The target is a DUF5615 family PIN-like protein from a Chloroflexota bacterium.

Target sequence: MASAAPHLYIALYTDEDVYGVVAEQIRANGYDALSVFEAQKMGLEDYEQLEFAIAQERAILTHNMGDFERLHKQYQSERKQHFGIVVAPQWEIGVIIKRVLNMLDRVDAEQMKNQYHHLGEFK

Starting minibinder sequence: MQEVIQAFIRKLFEAVGRFDRFEGSYSREELIEKYREEIARLKELIAESEDLLKNAPMTPEERETLESLLRRAKMQKNFYEKLLRAALAQ

A model of the two together, with the target as the first chain:
Amino acid sequence: MASAAPHLYIALYTDEDVYGVVAEQIRANGYDALSVFEAQKMGLEDYEQLEFAIAQERAILTHNMGDFERLHKQYQSERKQHFGIVVAPQWEIGVIIKRVLNMLDRVDAEQMKNQYHHLGEFK
Amino acid sequence: MQEVIQAFIRKLFEAVGRFDRFEGSYSREELIEKYREEIARLKELIAESEDLLKNAPMTPEERETLESLLRRAKMQKNFYEKLLRAALAQ
Repeated sequence: MASAAPHLYIALYTDEDVYGVVAEQIRANGYDALSVFEAQKMGLEDYEQLEFAIAQERAILTHNMGDFERLHKQYQSERKQHFGIVVAPQWEIGVIIKRVLNMLDRVDAEQMKNQYHHLGEFK
Repeated sequence: MQEVIQAFIRKLFEAVGRFDRFEGSYSREELIEKYREEIARLKELIAESEDLLKNAPMTPEERETLESLLRRAKMQKNFYEKLLRAALAQ
């Protein structure tokens, strides 16, 4: 049985290195987003941040591309599930917000499950 | 003509923002009716959006916004169609 009535839209979680205003602006556009600052989860290791995002059923957005690519590959090899990992360089904040909004109206939550994406894919 | 495009963009933004999954105490028949109503509503909005994108003058910013909202409306419609098929199969 497929996961019945999955959430349509990606719910986002932004890592500590992503400015908190990103989550605020994503919510202003009608999507669900939570920042590490709002969750009071600052100072966790990358693995712990990914596990928190999983517990919240959220995709994680981070600028820490190398460490999260490694975590993604580890999760694949261990057959562990996540709700999506999205990486981006530290672009200008308006570019980050626009690319995230493009992603959110192109990729649904089921499509994002267990996926690793670079935000540059969403011009 | 700008007032027409801007008014439709506001209408569409509000409409897609009212996305309801109808979680709660609904019978199968009630859910089927609700899904059909939402699909019909979204079909009309999608058709008007596509007509405006093809035929109406608008700024690049208005076009980009309308295209984004159109994608949201299509995602919602596809979602309700999936739920409808599941409800009818029971």

All structures and binding outcomes described here are computed predictions, not measurements.

## Variant 1: positions 64 and 71

The variant changing binder glutamate 64 to methionine and arginine 71 to lysine looks, in prediction, like a far worse binder than the starting design, which remains the baseline. In the baseline, these helix 3 residues form salt bridges with target Lys98 and Asp105, respectively. The variant cannot be placed reliably on the target. Methionine removes a charge and lysine offers fewer hydrogen-bond donors than arginine, so either could be responsible.

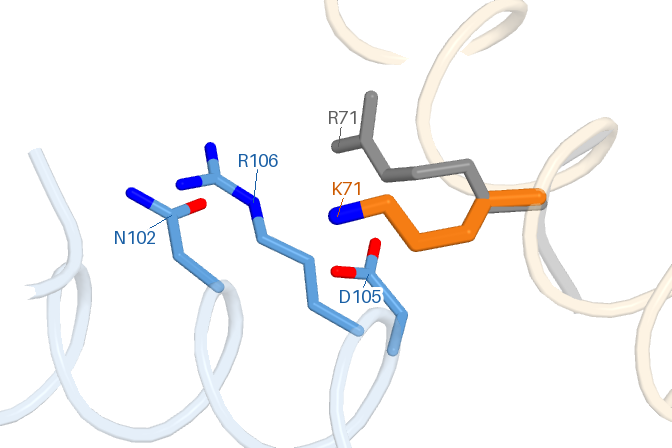
Arginine 71 (gray) to lysine (orange) near target Asn102, Asp105 and Arg106 (blue), with the variant laid onto the earlier pose. These views use one predicted model apiece and draw its polar contacts as dashes; the text follows the consensus of the predictions, so the two can differ.

## Variant 2: position 76

According to the model, changing binder glutamine 76 to isoleucine likely diminishes binding greatly. Gln76, in helix 3, rests against target Leu8 and hydrogen-bonds to target Tyr9. Isoleucine cannot make that bond, which may explain why no dependable pose emerges. The baseline stands.

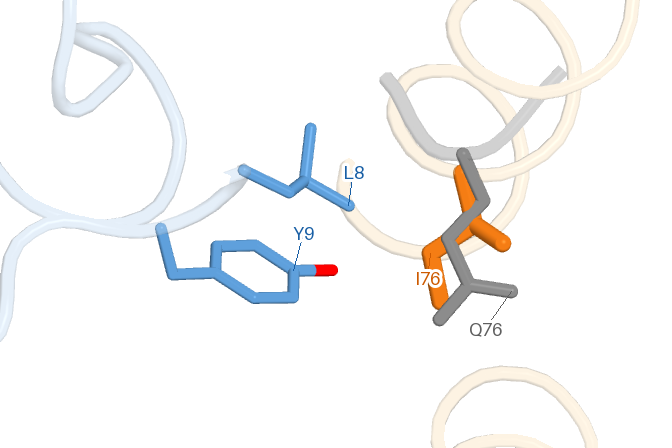
Glutamine 76 to isoleucine, with target Leu8 and Tyr9.

## Variant 3: position 71

Should binder arginine 71 be changed to methionine, recognition of the target is predicted to deteriorate. Arg71 lies against target Asp105 and pairs with its charge, although it also sits near the like-charged target Arg106. Methionine leaves the pose uncertain, suggesting that the salt bridge is worth more than relief from that repulsion. Arg71 is kept.

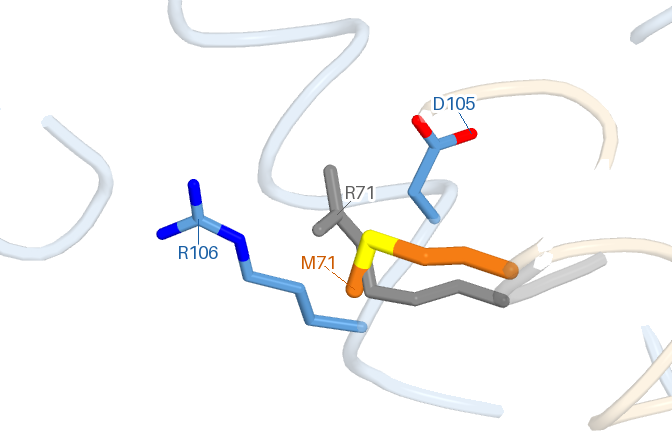
Arginine 71 to methionine, with target Asp105 and Arg106.

## Variant 4: position 26

In the modelled complex, the binder tyrosine 26 to tryptophan variant binds about as favorably as the baseline. Neither ring at this loop position makes lasting contact with the target. Binder Arg21 gains packing against target His7 without evident benefit, and the substitution is not retained.

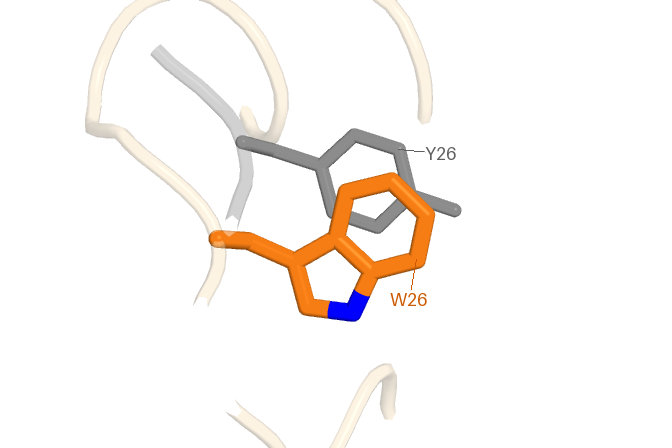
Tyrosine 26 to tryptophan, with no target residue close enough to draw.

## Variant 5: position 76

With glutamine 76 changed to valine, the binder is expected to hold the target much more loosely. No reliable pose is found, and the baseline is unchanged. Like isoleucine, valine is nonpolar and branched near the backbone, so it probably cannot replace glutamine's reach and hydrogen bond to target Tyr9.

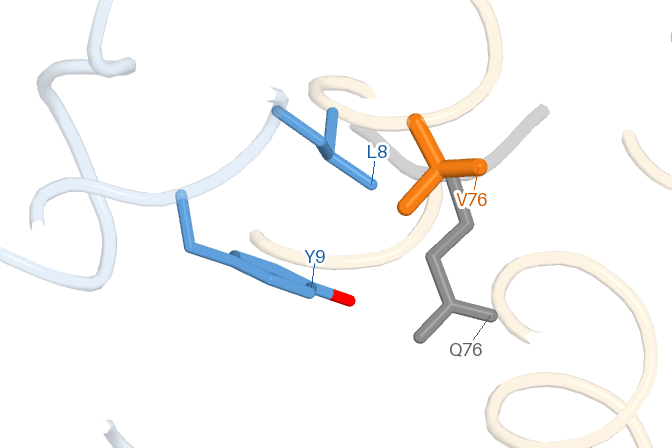
Glutamine 76 to valine, with target Leu8 and Tyr9.

## Variant 6: positions 25 and 61

Changing binder serine 25 to glycine and glutamate 61 to aspartate is predicted to be roughly binding-neutral. Neither the loop position 25 nor the helix 3 position 61 consistently touches the target before or after, which fits the outcome. Neither substitution is carried forward.

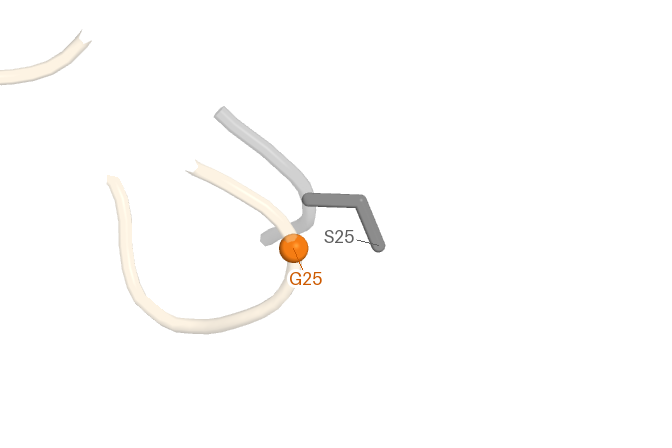
Serine 25 to glycine, with no target residue within drawing range.

## Variant 7: position 17

The binder glycine 17 to valine variant looks like a better binder in the model and becomes the baseline. Gly17, in helix 1, has no stable target contact, whereas valine packs against target Gly30, plausibly filling space left between two glycines. Binder Phe13, Phe19 and Arg21 also gain packing against target Asn29, Tyr9 and His7, respectively. A salt bridge from binder Lys82 to target Glu110 is lost and appears dispensable.

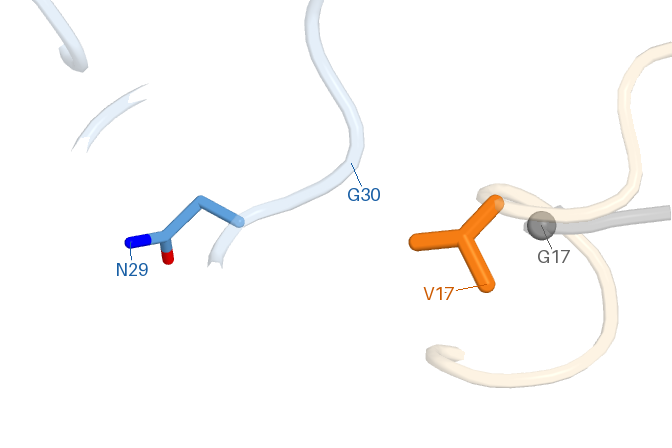
Glycine 17 to valine, with target Asn29 and Gly30.

## Variant 8: position 76

The prediction for binder glutamine 76 to glutamate is that it greatly diminishes binding. Gln76 here lies against target Leu8 and Tyr9 and hydrogen-bonds to the latter, while the variant has no trustworthy pose. Glutamate keeps the shape but loses the amide donor and adds a charge. Together with isoleucine and valine, this suggests a need for a neutral polar side chain. Gln76 stays.

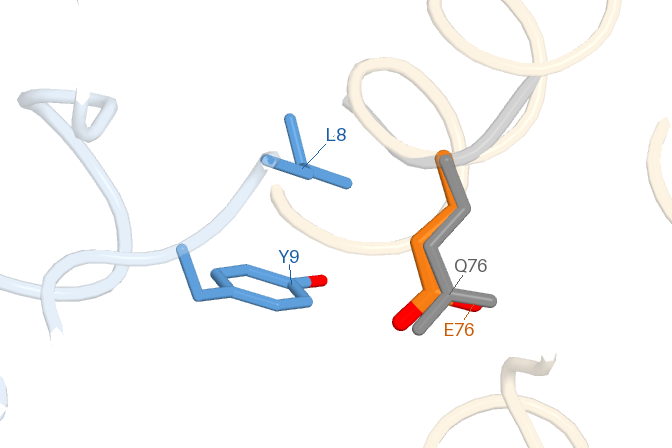
Glutamine 76 to glutamate near target Leu8 and Tyr9, with the variant laid onto the earlier pose.

## Variant 9: positions 72 and 75

Should binder arginine 72 become phenylalanine and methionine 75 become proline, predicted recognition deteriorates sharply. Arg72 hydrogen-bonds to target Tyr31 and the Asn29 backbone, and through its own backbone to target Tyr9. Met75 packs among target Leu8, Tyr9, Asp105 and Asp108. The variant has no credible pose and is discarded. Phenylalanine lacks arginine's donors and proline may distort helix 3, but their effects cannot be separated.

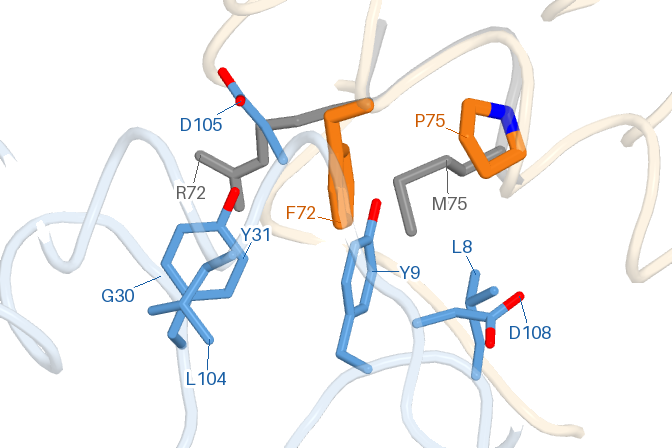
Arginine 72 to phenylalanine and methionine 75 to proline, laid onto the earlier pose near target Leu8, Tyr9, Gly30, Tyr31, Leu104, Asp105 and Asp108.

## Variant 10: position 68

In the computed complex, the binder serine 68 to lysine variant binds less favorably than the baseline, which is retained. Ser68, in helix 3, hydrogen-bonds to target Asp105. Despite its complementary charge, lysine only grazes Asp105 and target Asn102, perhaps because it is too long for this spacing. The bond from the binder Arg72 backbone to target Tyr9 also disappears.

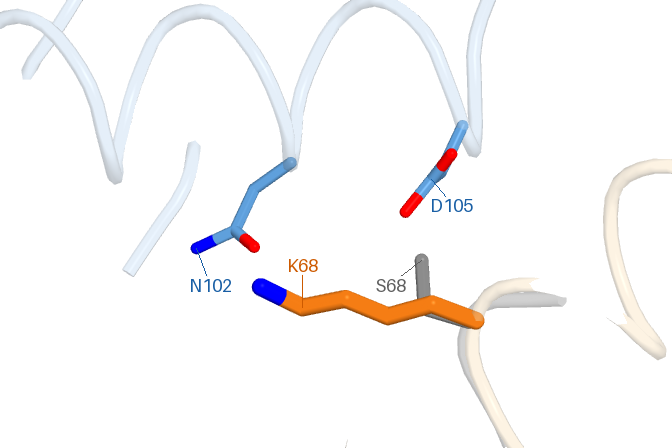
Serine 68 to lysine, with target Asn102 and Asp105.

## Variant 11: positions 19 and 75

Once phenylalanine 19 is changed to isoleucine and methionine 75 to phenylalanine, the binder is predicted to bind far more loosely. Ile19 preserves the loop's packing against target Leu8 and Tyr9, and Phe75 keeps methionine's partners while adding target Arg106. However, binder Val17 leaves target Gly30, and binder Ser68 and Arg71 lose their polar links to target Asp105. The rigid ring may displace the binder, though Ile19 could also contribute. Both are dropped.

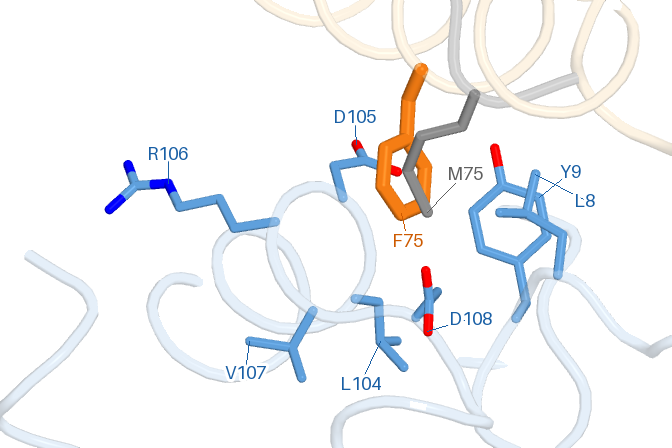
Methionine 75 to phenylalanine, with target Leu8, Tyr9 and Leu104 through Asp108.

## Variant 12: position 79

Binder phenylalanine 79 to tyrosine is a predicted gain for binding and enters the baseline. The helix 3 ring still packs against target Pro6 and Leu8, and the added hydroxyl hydrogen-bonds to the Pro6 backbone. The benefit probably comes from satisfying an exposed loop backbone group without sacrificing packing.

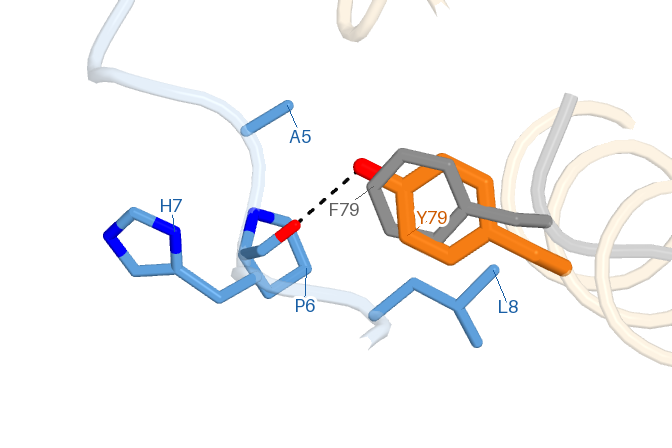
Phenylalanine 79 to tyrosine, with target Ala5, Pro6, His7 and Leu8.

## Variant 13: position 79

The binder tyrosine 79 to leucine variant looks far worse than the baseline in predicted binding, and its pose is unresolved. Leucine gives up both the hydroxyl that bonds to target Pro6 and the ring that covers Pro6 and Leu8. Since phenylalanine supports a pose without the hydroxyl, the ring itself seems important. Tyr79 is kept.

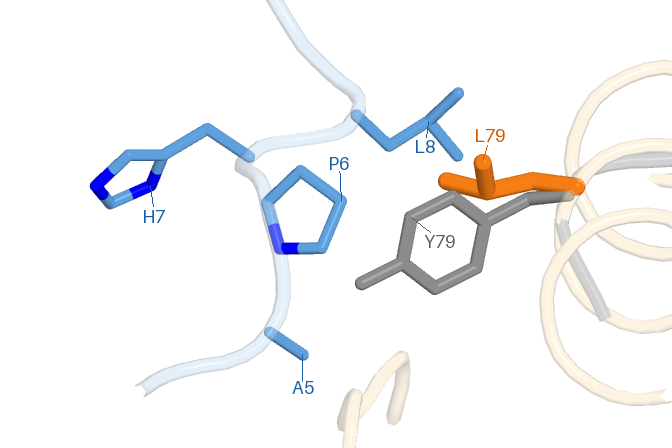
Tyrosine 79 to leucine near target Ala5, Pro6, His7 and Leu8, with the variant laid onto the earlier pose.

## Variant 14: position 13

From what the model says, binder phenylalanine 13 to lysine likely weakens binding substantially. Phe13, in helix 1, leans on target Asn29, whereas lysine makes no persistent contact. That loss alone hardly explains so large an effect, and the ring may also support the binder's fold. The baseline is unchanged.

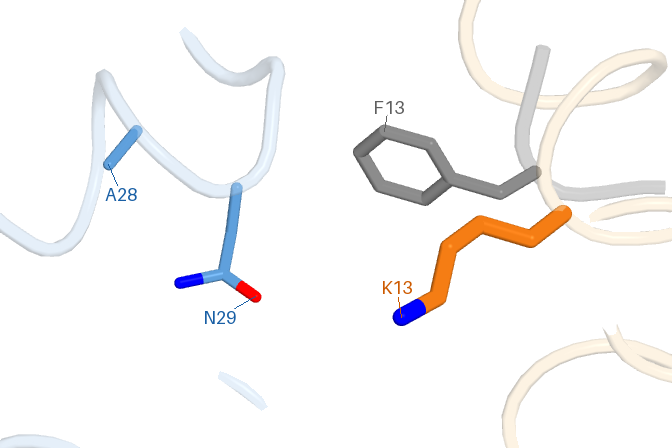
Phenylalanine 13 to lysine, with target Ala28 and Asn29.

## Variant 15: positions 23 and 72

Should binder glutamate 23 become tryptophan and arginine 72 become aspartate, recognition is expected to deteriorate severely. The binder adopts a different pose, with loop residue 23 brushing target Glu92 instead of Ala4. Asp72 abandons arginine's partners, including target Asn29 and Tyr31, for target Tyr19, Gly20 and Val21. Losing arginine's hydrogen bonds is a plausible cause, although tryptophan is not tested alone. Neither substitution is kept.

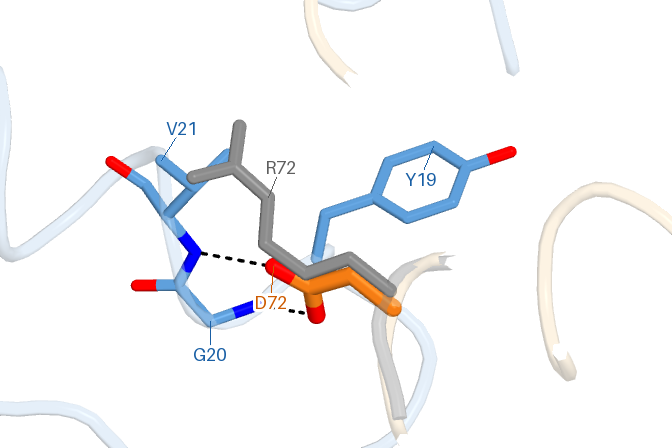
Arginine 72 to aspartate near target Tyr19, Gly20 and Val21, with the old binder laid onto the new pose.

## Variant 16: positions 21 and 75

In the modelled complex, the variant changing binder arginine 21 to tyrosine and methionine 75 to arginine binds more favorably, and both substitutions join the baseline. Tyr21 keeps the loop's packing against target His7 but hydrogen-bonds to the backbone of target Leu8 and Tyr9 instead of Ala5. Binder Glu23 now also packs and hydrogen-bonds with His7.

Arg75 trades methionine's packing for a salt bridge with target Asp108 and hydrogen bonds to the target Leu104 and Asp105 backbone, chemistry that suits an acidic helix end. Binder Ser68 loses its bond to Asp105, and binder Arg71 no longer packs against Asp105 or sits near target Arg106. This comparison cannot apportion the gain between the substitutions.

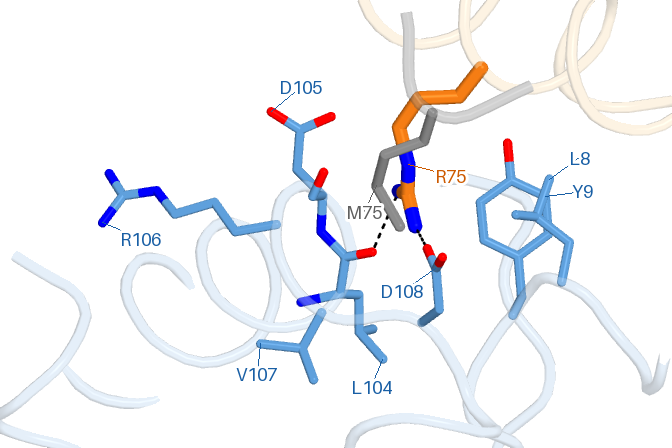
Methionine 75 to arginine, with target Leu8, Tyr9 and Leu104 through Asp108.

## Variant 17: position 21

With tyrosine 21 returned to arginine, the binder is predicted to hold the target more loosely. Arginine bonds to target His7 and the Ala5 backbone, and binder Arg72 gains a bond to the target Gly30 backbone. However, the bonds to the target Leu8 and Tyr9 backbone vanish, as do binder Glu23's contacts with His7. Tyrosine therefore appears to contribute in its own right alongside Arg75, and it stays.

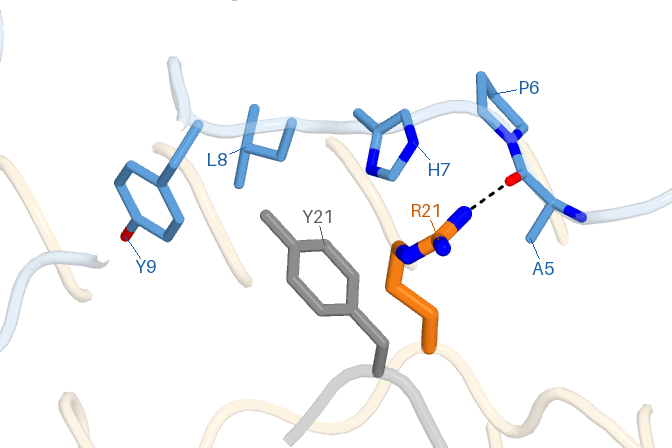
Tyrosine 21 to arginine, with target Ala5 through Tyr9.

## Variant 18: position 17

Binder valine 17 to phenylalanine is a computed loss for binding, so valine remains. Both residues pack against target Gly30, and binder Tyr21 even gains contact with target Leu8, so the contacts do not explain the decline. With valine preferred to both glycine and phenylalanine, the site may suit an intermediate size.

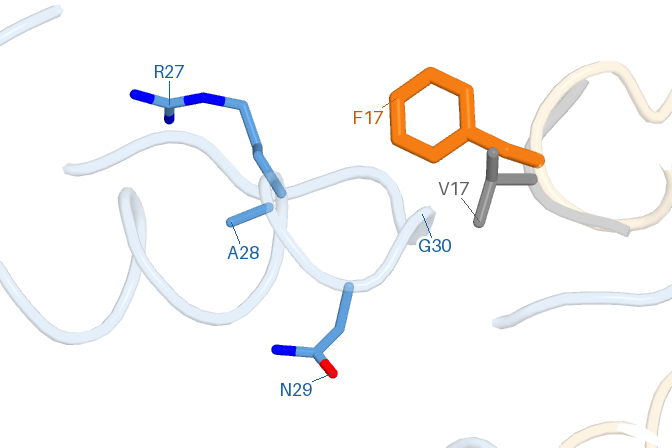
Valine 17 to phenylalanine, with target Arg27, Ala28, Asn29 and Gly30.

## Variant 19: position 21

The binder tyrosine 21 to leucine variant is predicted to be a far worse binder and is not adopted. Leucine only skims target His7 and cannot hydrogen-bond to the target Leu8 and Tyr9 backbone, and binder Glu23 again loses His7. Arginine's milder penalty suggests that reach and hydrogen bonding both matter here.

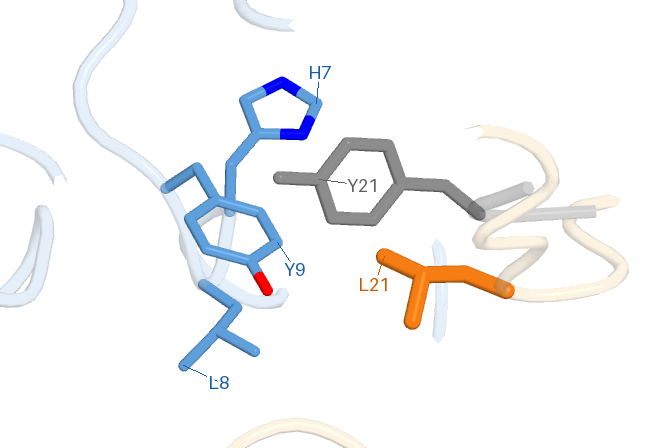
Tyrosine 21 to leucine, with target His7, Leu8 and Tyr9.

## Final design and target preferences

The best design is variant 16, which carries glycine 17 to valine, arginine 21 to tyrosine, methionine 75 to arginine and phenylalanine 79 to tyrosine. It is predicted to bind far better than the starting design, with a confidently modelled interface.

Final sequence: MQEVIQAFIRKLFEAVVRFDYFEGSYSREELIEKYREEIARLKELIAESEDLLKNAPMTPEERETLESLLRRAKRQKNYYEKLLRAALAQ

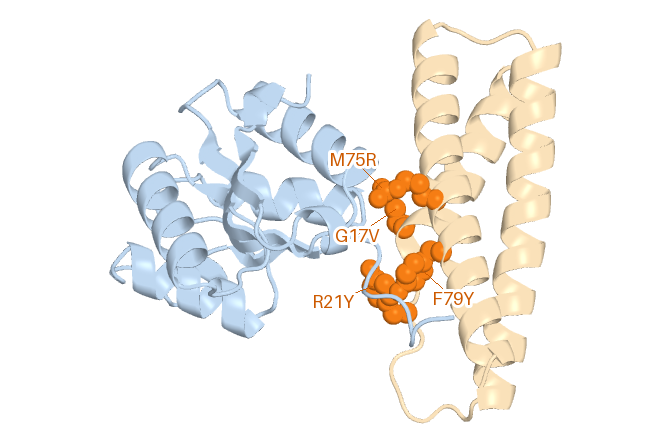
The final complex, with the target pale blue, the binder pale orange and side chains that differ from the start as orange spheres.

Along the target loop from Pro6 to Tyr9, the predictions favor side chains that both pack and hydrogen-bond. Binder Tyr21 and Tyr79 reach the loop's backbone, Gln76 supplies a neutral amide to target Tyr9, and binder Phe19 and Glu23 add contacts. Around target Asn29 to Tyr31, they favor a compact valine at binder position 17 and the hydrogen-bond donors of Arg72, with Phe13 retained, possibly for the fold. Opposite target Asp105 and Asp108, they favor arginines at binder positions 71 and 75, although Arg75 and Arg72 are assessed only in paired substitutions.

The predictions disfavor leucine at binder positions 21 and 79, branched nonpolar or acidic residues at 76, methionine at 71, phenylalanine at 17, and lysine at 13 or 68. Proline or phenylalanine at 75 and phenylalanine or aspartate at 72 are suspect, though none is tested alone. The substitutions at 25, 26 and 61, away from the interface, offer no predicted benefit.